User: The target is a MarR family winged helix-turn-helix transcriptional regulator from Bradyrhizobium jicamae, possibly one domain of it, and the design is a 66-residue minibinder.

Target: MSSRSDLIQELNVALRELSALSILHSQSVAHRIGLNASDLESLDLVCMCRVHTPTELMEQTGLTSGAITGVIDRLERKGYVVRKRDKIDRRKILLNATKRVQVDVEPLAEGMRKSVSAALGAHDTAALKTTLVVMIDLLDAARAAIRDLQVDPMAPRP

Starting design: SKEKIERIKEQLKKNVKEFEKSIKFLKEHADDDDPELVEYRIKQLKKDFAAQVYLFSIKFEKAEKE

This is the structural model for those sequences.
Amino acid sequence: MSSRSDLIQELNVALRELSALSILHSQSVAHRIGLNASDLESLDLVCMCRVHTPTELMEQTGLTSGAITGVIDRLERKGYVVRKRDKIDRRKILLNATKRVQVDVEPLAEGMRKSVSAALGAHDTAALKTTLVVMIDLLDAARAAIRDLQVDPMAPRP
Amino acid sequence: SKEKIERIKEQLKKNVKEFEKSIKFLKEHADDDDPELVEYRIKQLKKDFAAQVYLFSIKFEKAEKE
Repeated sequence: MSSRSDLIQELNVALRELSALSILHSQSVAHRIGLNASDLESLDLVCMCRVHTPTELMEQTGLTSGAITGVIDRLERKGYVVRKRDKIDRRKILLNATKRVQVDVEPLAEGMRKSVSAALGAHDTAALKTTLVVMIDLLDAARAAIRDLQVDPMAPRP
Repeated sequence: SKEKIERIKEQLKKNVKEFEKSIKFLKEHADDDDPELVEYRIKQLKKDFAAQVYLFSIKFEKAEKE
């Protein structure tokens, strides 16, 4: 029987393992379609309408202007993204995901979604609601930790 | 706590603005794209946003109990 602190430690270990497996899954999907993991991350942002321009993609990924051009070129070459000029402001370049994403990428991710859904489905509603609350707390904690690392980017360490 | 509730409100407002911007973007450029692709992306965006709203409701409930 685990003490409370032991249980929290065991949960922390499990979260780290889940994170590592999620990264491995993303890398495996990217490999199957001839992309690196960074390219797939960028593609996901475009598909989810989180970014619409190369500048927004730079902001969300933290990549340099040169690196972004390479990412977009590879995604366009693979047929997953197209560049289009904005109809309203023709100086603006827009990034749109194509139907090829639905054909090539979504089936590869479906196995994980189904497996996770089945695992969650073995639990009753009360357990799922409790788990969701804990997951929200963990997400908030992670966002706060990431912000703390970014609070003083101008203050170098000795 | 009241401070936590206010932070949750501000994040929700930001997410609503981002959602509205993305919907407007897709609709303004519908003529330039495959209509089926545009509709698919709008559907996915609505599903993602609905999930976000539900998560915010849970955050509000928890913050009110603190």

How does the design sit?

Expert: It uses two helices and their connecting loop. Helix 1 lies against target Cys49, His52 and Leu94, while the acidic loop meets target Lys84, Lys87 and Lys99. Helix 2 runs from target Thr98 and Gln102 to the helix bearing Leu132, Ile136, Asp137 and Asp140. All structures and binding effects here are computed predictions, not measurements.

User: What does Leu55Gly/Lys62Arg do to the binder in round 1?

Expert: Leu55 rests on target Leu132 and Ile136, and Lys62 forms a salt bridge with target Asp137. The modelled interface improves, making this the parent sequence for subsequent substitutions. Gly55 only grazes Ile136, but Arg62 keeps the bridge and adds contact with target Val133, which may outweigh the lost packing.

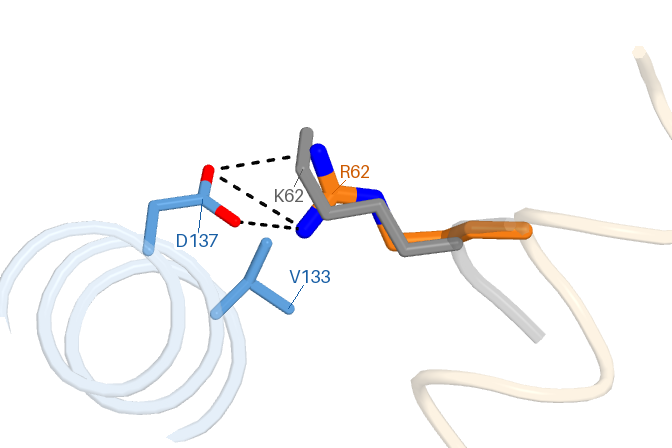
Lys62Arg beside target Val133 and Asp137, with the old side chain gray, the new one orange and target residues blue. Only one of the repeated predictions is pictured each time, with dashes for its possible hydrogen bonds; the text counts only contacts that most of the models share.

User: And Gly55Ile/Lys59Arg in round 2?

Expert: Gly55 skims target Ile136; Lys59 touches it and pairs with target Asp140, near the like-charged Arg143. Predicted affinity increases, and both are kept. Ile55 covers Ile136, Arg59 retains its contacts and leans on Arg143, and binder Lys4 now bridges to Asp140. Better nonpolar burial and the extra charge pair may both contribute.

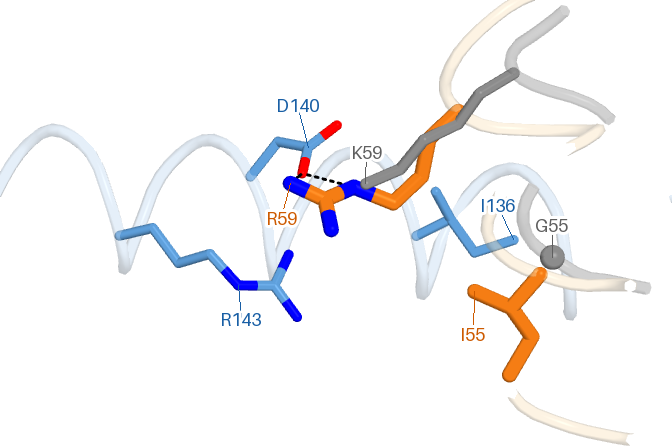
Gly55Ile and Lys59Arg with target Ile136, Asp140 and Arg143.

User: What about Asp33Glu/Tyr40Ile in round 3?

Expert: Asp33 pairs with target Lys84 and hydrogen-bonds to Asn96; Tyr40 contacts target Gln102 and hydrogen-bonds to Glu106. Predicted affinity holds about level, so the parent sequence stays. Glu33 keeps only the Asn96 bond and Ile40 has no lasting contact, suggesting the lost interactions are dispensable here.

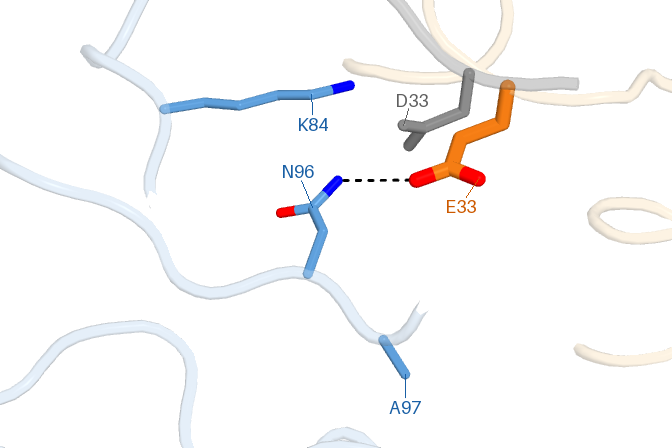
Asp33Glu with target Lys84, Asn96 and Ala97.

User: How does Gln11Lys/Glu28Asp fare in round 4?

Expert: Gln11 brushes target Arg143, and Glu28 brushes target Ile88. The pair is predicted to weaken binding and is dropped. Lys11 finds no stable partner, and Asp28 just reaches target Lys87. The cost may lie elsewhere, since binder Lys4 loses its bridge to target Asp140.

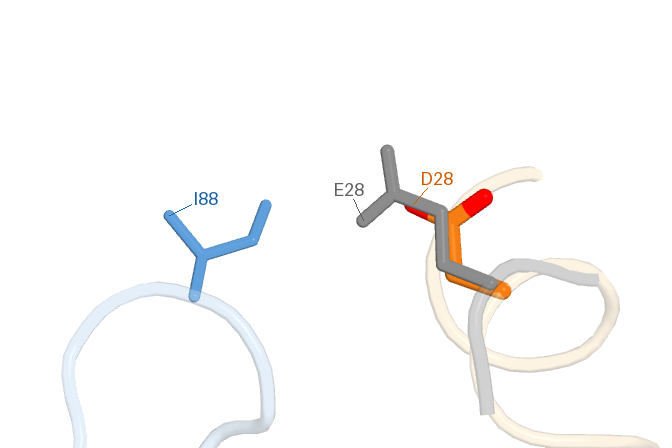
Glu28Asp near target Ile88.

User: What happens with Gln11Arg/Arg62Gln in round 5?

Expert: Gln11 is at the edge of target Arg143, while Arg62 lies on target Val133 and bridges to Asp137. The modelled interface deteriorates, so neither is kept. Arg11 presses a positive charge against Arg143, neutral Gln62 cannot form the salt bridge, and binder Lys4 loses its own. Each could hurt.

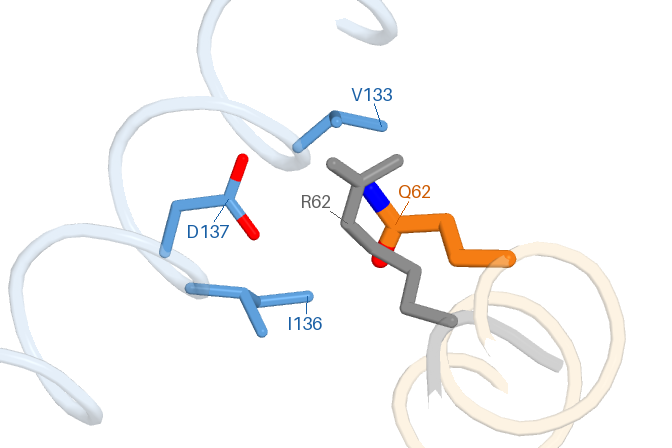
Arg62Gln with target Val133, Ile136 and Asp137.

User: And His29Ala/Asp31Leu in round 6?

Expert: His29 sits against target Leu94, and Asp31 pairs with target Lys87. The modelled interface is essentially unchanged, and the parent sequence stands. Ala29 loses contact, while Leu31 lies along Lys87, perhaps substituting nonpolar contact for the charge pair.

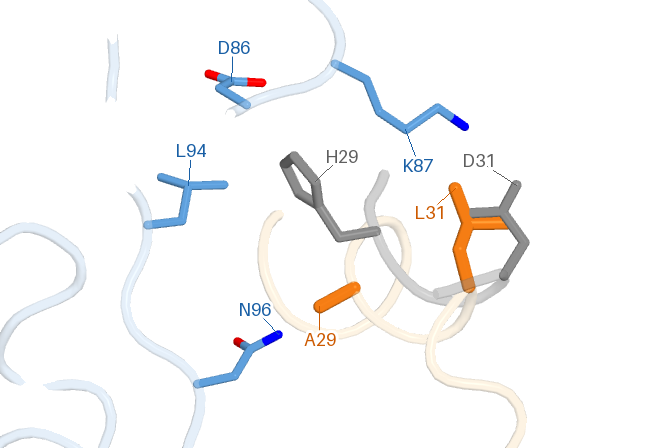
His29Ala and Asp31Leu with target Asp86, Lys87, Leu94 and Asn96.

User: What does His29Gln/Leu37Phe do in round 7?

Expert: His29 contacts target Leu94, and Leu37 rests on target Thr98 and Lys99. Together the substitutions are predicted to boost binding, and they join the parent sequence. Gln29 makes only light contacts, but the broader Phe37 also reaches target Gln102, and binder Arg41 gains a hydrogen bond to target Asn96. The ring's wider coverage plausibly helps, though it is not tested alone.

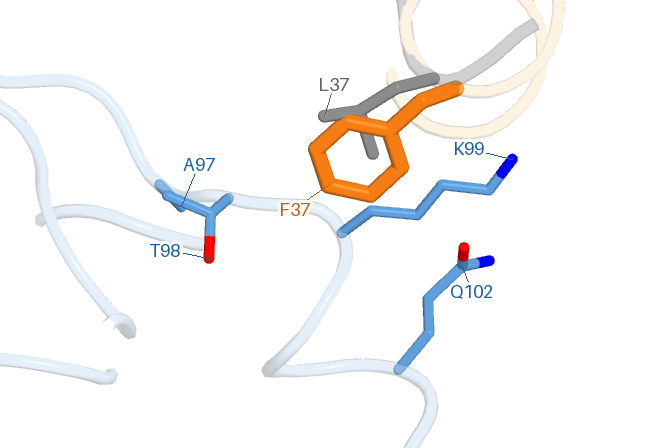
Leu37Phe with target Ala97, Thr98, Lys99 and Gln102.

User: What about Asp32Trp in round 8?

Expert: Asp32 forms a salt bridge with target Lys87. Predicted affinity hardly moves, and Asp32 stays. Trp32 lies against target Lys84 and bonds to it through its own backbone, while binder Asp31 takes over Lys87, apparently compensating.

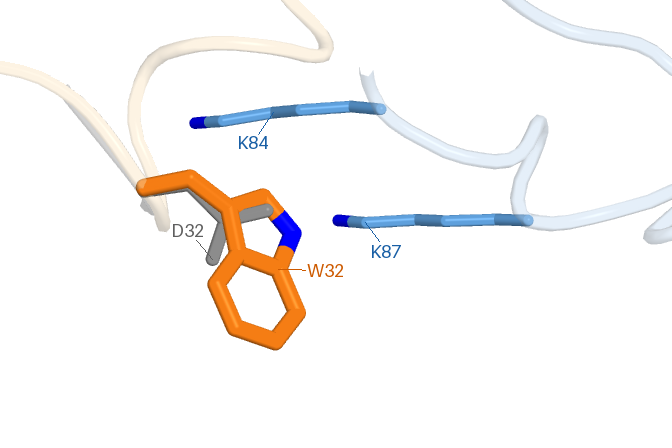
Asp32Trp with target Lys84 and Lys87.

User: How does Arg7Glu/Leu26Met fare in round 9?

Expert: Arg7 lies against target Arg147 despite their like charges, and Leu26 touches target Cys49. The pair is predicted to diminish binding and is discarded. Met26 keeps its contact, but Glu7 scarcely reaches Arg147, and binder Lys4 lets go of target Asp140. Those losses may outweigh any relief from repulsion.

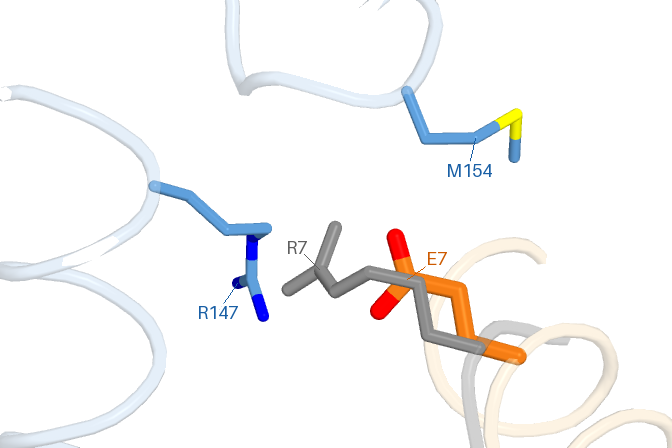
Arg7Glu with target Arg147 and Met154.

User: And Leu45Ile in round 10?

Expert: Leu45 rests on target Cys49. Predicted affinity is about the same, so leucine remains. Ile45 touches both target Met48 and Cys49, while binder Ser22 loses its packing on Cys49, possibly an even trade.

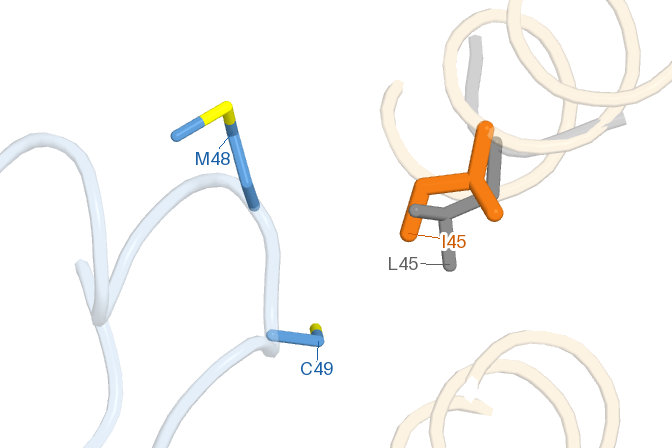
Leu45Ile with target Met48 and Cys49.

User: What happens with Arg41Met/Arg62Met in round 11?

Expert: Arg41 hydrogen-bonds to target Asn96 and the backbone of target Val46 and Cys47; Arg62 contacts target Val133 and Asp137. Predicted affinity decreases sharply, and both arginines stay. Met41 has no persistent contact, and Met62 keeps only Val133. Methionine offers length without charge or side-chain hydrogen-bond donors, which likely explains the drop.

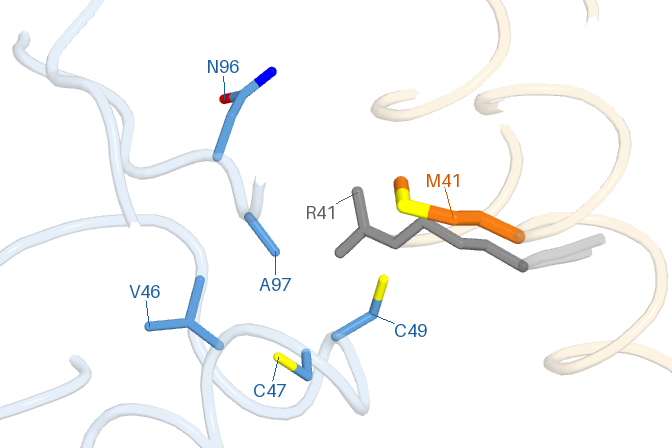
Arg41Met with target Val46, Cys47, Cys49, Asn96 and Ala97.

User: What does Lys21Arg/Tyr40Phe do in round 12?

Expert: Lys21 touches target His52 and pairs with Glu56; Tyr40 meets target Gln102 and Glu106. The modelled interface is no better or worse, leaving the parent sequence in place. Arg21 keeps the bridge and adds a hydrogen bond to His52. Phe40 retains only Gln102, again suggesting the bond to Glu106 is optional.

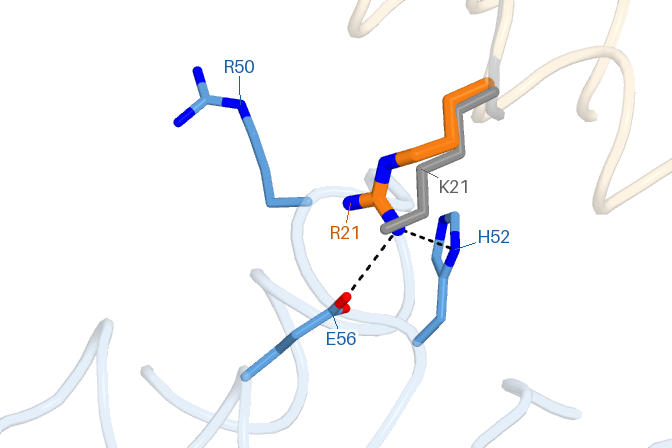
Lys21Arg with target Arg50, His52 and Glu56.

User: And Phe37Gln/Arg59Tyr in round 13?

Expert: Phe37 covers target Thr98, Lys99 and Gln102, while Arg59 touches target Ile136 and bridges to Asp140. This is predicted to weaken binding and is not adopted. Gln37 reaches only Lys99. Tyr59 hydrogen-bonds to Asp140, but that target residue loses its salt bridges to both position 59 and binder Lys4. Reduced packing and charge pairing probably share the cost.

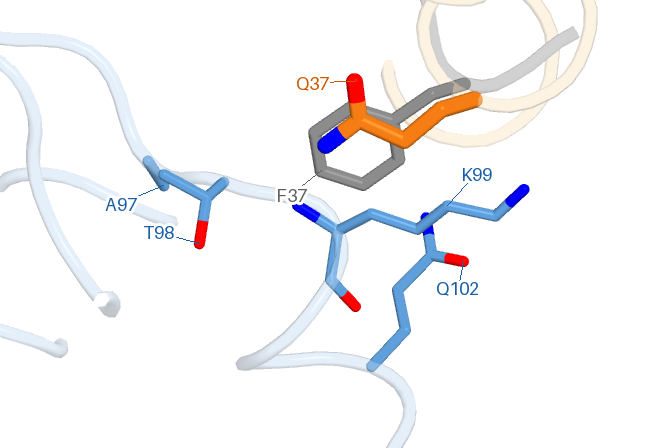
Phe37Gln with target Ala97, Thr98, Lys99 and Gln102.

User: What about Phe25Thr in round 14?

Expert: Phe25 sits against target His52, Leu94 and Asn96. The modelled interface deteriorates, so Phe25 stays. Thr25 appears too short to reach this patch, and binder Arg41 loses its Asn96 bond. New hydrogen bonds from binder Ser22 and Gln29 do not make up the difference.

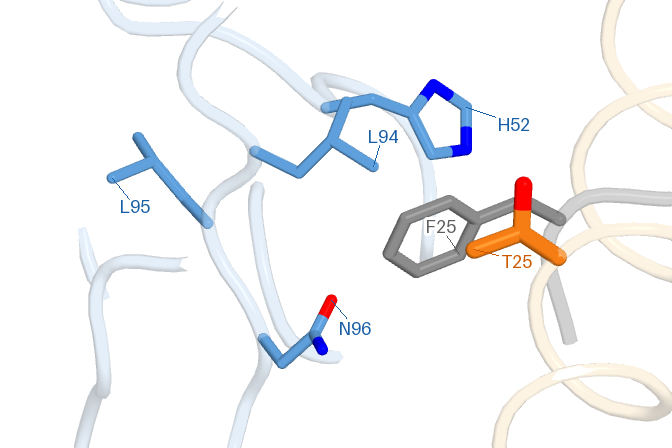
Phe25Thr with target His52, Leu94, Leu95 and Asn96.

User: How does Ser22Ala fare in round 15?

Expert: Ser22 touches target Cys49 and hydrogen-bonds to its backbone. The substitution is predicted to strengthen binding and enters the parent sequence. Ala22 only grazes target Cys49 and His52, and binder Asp31 replaces Asp32 as the partner of target Lys87. These contacts do not explain the gain, though alanine's preference for helices may contribute.

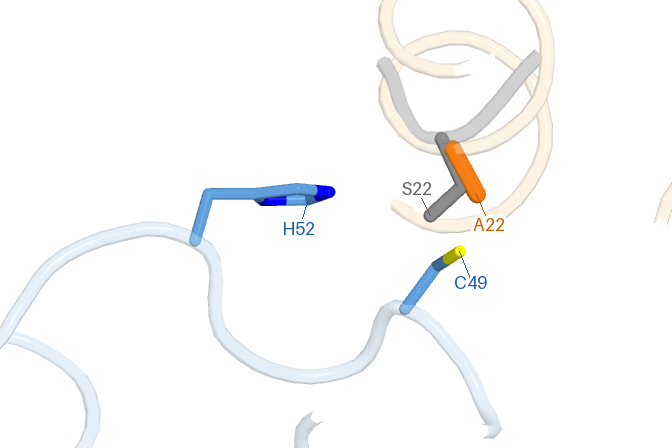
Ser22Ala with target Cys49 and His52.

User: And Phe25His/Leu45Ile in round 16?

Expert: Phe25 covers target His52, Leu94 and Asn96, while Leu45 now only brushes target Met48 and Cys49. Predicted affinity decreases, and the pair is set aside. His25 keeps His52 and Leu94 and hydrogen-bonds to Asn96; Ile45 rests on Met48. Binder Glu28 and Gln29 lose hydrogen bonds to target Lys84, Asp86 and Lys87. Since Leu45Ile made little difference earlier, the polar ring is the likelier cause.

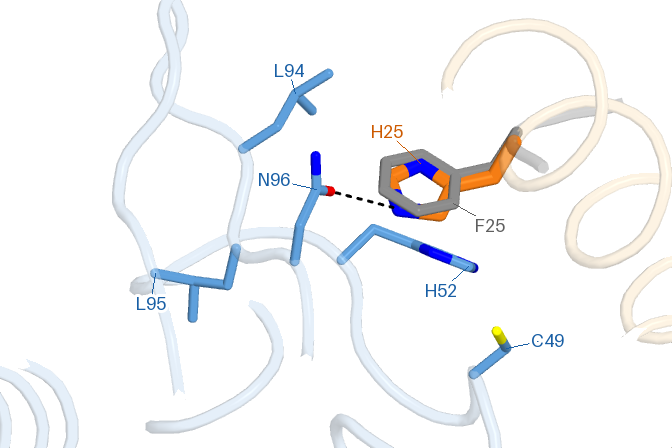
Phe25His with target Cys49, His52, Leu94, Leu95 and Asn96.

User: What does Phe25Tyr/Ala30Leu do in round 17?

Expert: Phe25 occupies that same patch, and Ala30 skims target Lys84 and Asn96. The pair is predicted to diminish binding and is not kept. Tyr25 adds hydrogen bonds to Asn96 and the backbone of target Leu95, but Leu30 has no stable contact, and binder Gln29 loses its bonds to target Lys84 and Asp86. Either added bulk could be displacing Gln29.

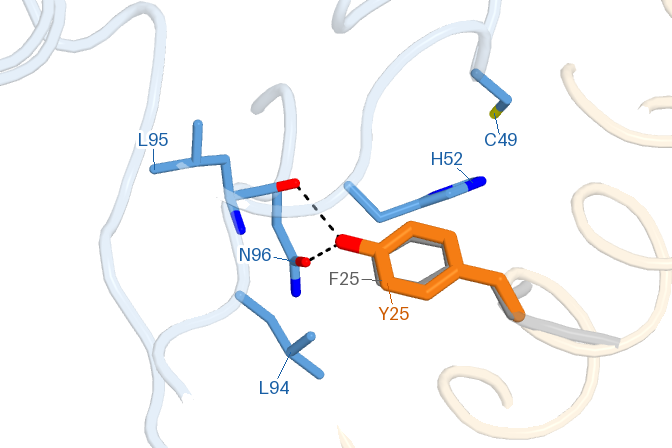
Phe25Tyr with target Cys49, His52, Leu94, Leu95 and Asn96.

User: What happens with Phe37Leu/Tyr40His in round 18?

Expert: Phe37 spans target Thr98, Lys99 and Gln102, and Tyr40 meets target Gln102 and Glu106. The modelled interface deteriorates, and the parent sequence stands. Leu37 gives up Thr98, His40 makes only glancing contact, and binder Asp33 and Arg41 lose their bonds to target Asn96. Earlier tolerance at position 40 points tentatively to the loss of Phe37.

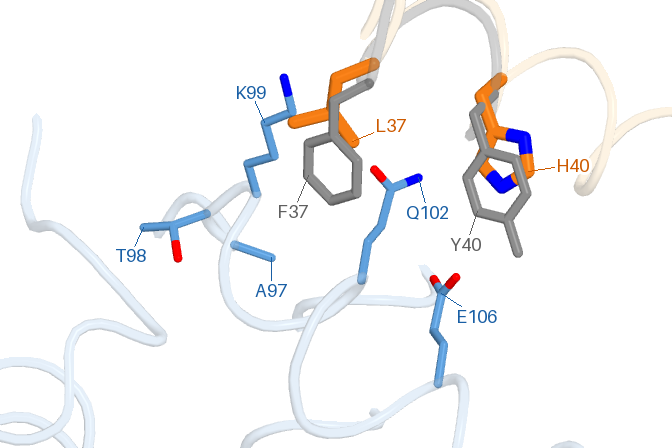
Phe37Leu and Tyr40His with target Ala97, Thr98, Lys99, Gln102 and Glu106.

User: And Asp34Asn/Arg41Ser in round 19?

Expert: Asp34 pairs with target Lys99, and Arg41 bonds to target Val46, Cys47 and Asn96. This is predicted to weaken binding greatly, so neither is kept. Asn34 touches Lys99 without a salt bridge, and short Ser41 loses contact. Both large drops involve replacing Arg41, suggesting it is an anchor, although each includes a second substitution.

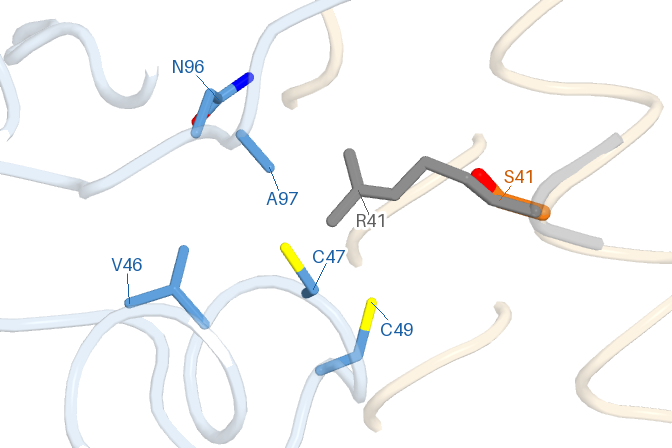
Arg41Ser with target Val46, Cys47, Cys49, Asn96 and Ala97.

User: Which design comes out best overall?

Expert: The one from round 15, which differs from the start by Ser22Ala/His29Gln/Leu37Phe/Leu55Ile/Lys59Arg/Lys62Arg. Its predicted affinity is far higher than the starting design's, and its interface is modelled with confidence.

Final design: SKEKIERIKEQLKKNVKEFEKAIKFLKEQADDDDPEFVEYRIKQLKKDFAAQVYIFSIRFERAEKE

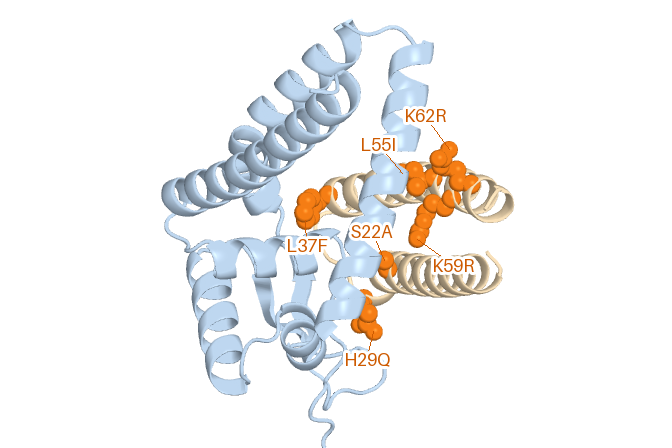
The final complex, with the target pale blue, the binder pale orange and side chains that differ from the start as orange spheres.

User: So what does this target want from a binder?

Expert: The predictions favor arginine at binder position 41, donating hydrogen bonds to target Asn96 and the backbone of Val46 and Cys47. They favor phenylalanine at 25, over target His52 and Leu94, and at 37, across target Thr98, Lys99 and Gln102. Target Ile136 suits nonpolar cover from binder Ile55 and Ile58, flanked by positive charges: binder Arg62 for target Asp137, and binder Arg59 and Lys4 for target Asp140.

Alanine is favored over serine at binder position 22, and binder Gln29 ends up hydrogen-bonded to target Lys84, Asp86 and Lys87. The acidic loop complements the target's lysines, though binder positions 31 to 33 tolerate some change, as do 40 and 45.

The predictions argue against replacing binder Arg41, removing the positive charge at 59 or 62, or putting smaller or more polar side chains at 25 and 37. They also discourage an extra hydrogen bond that comes at the expense of neighbouring contacts.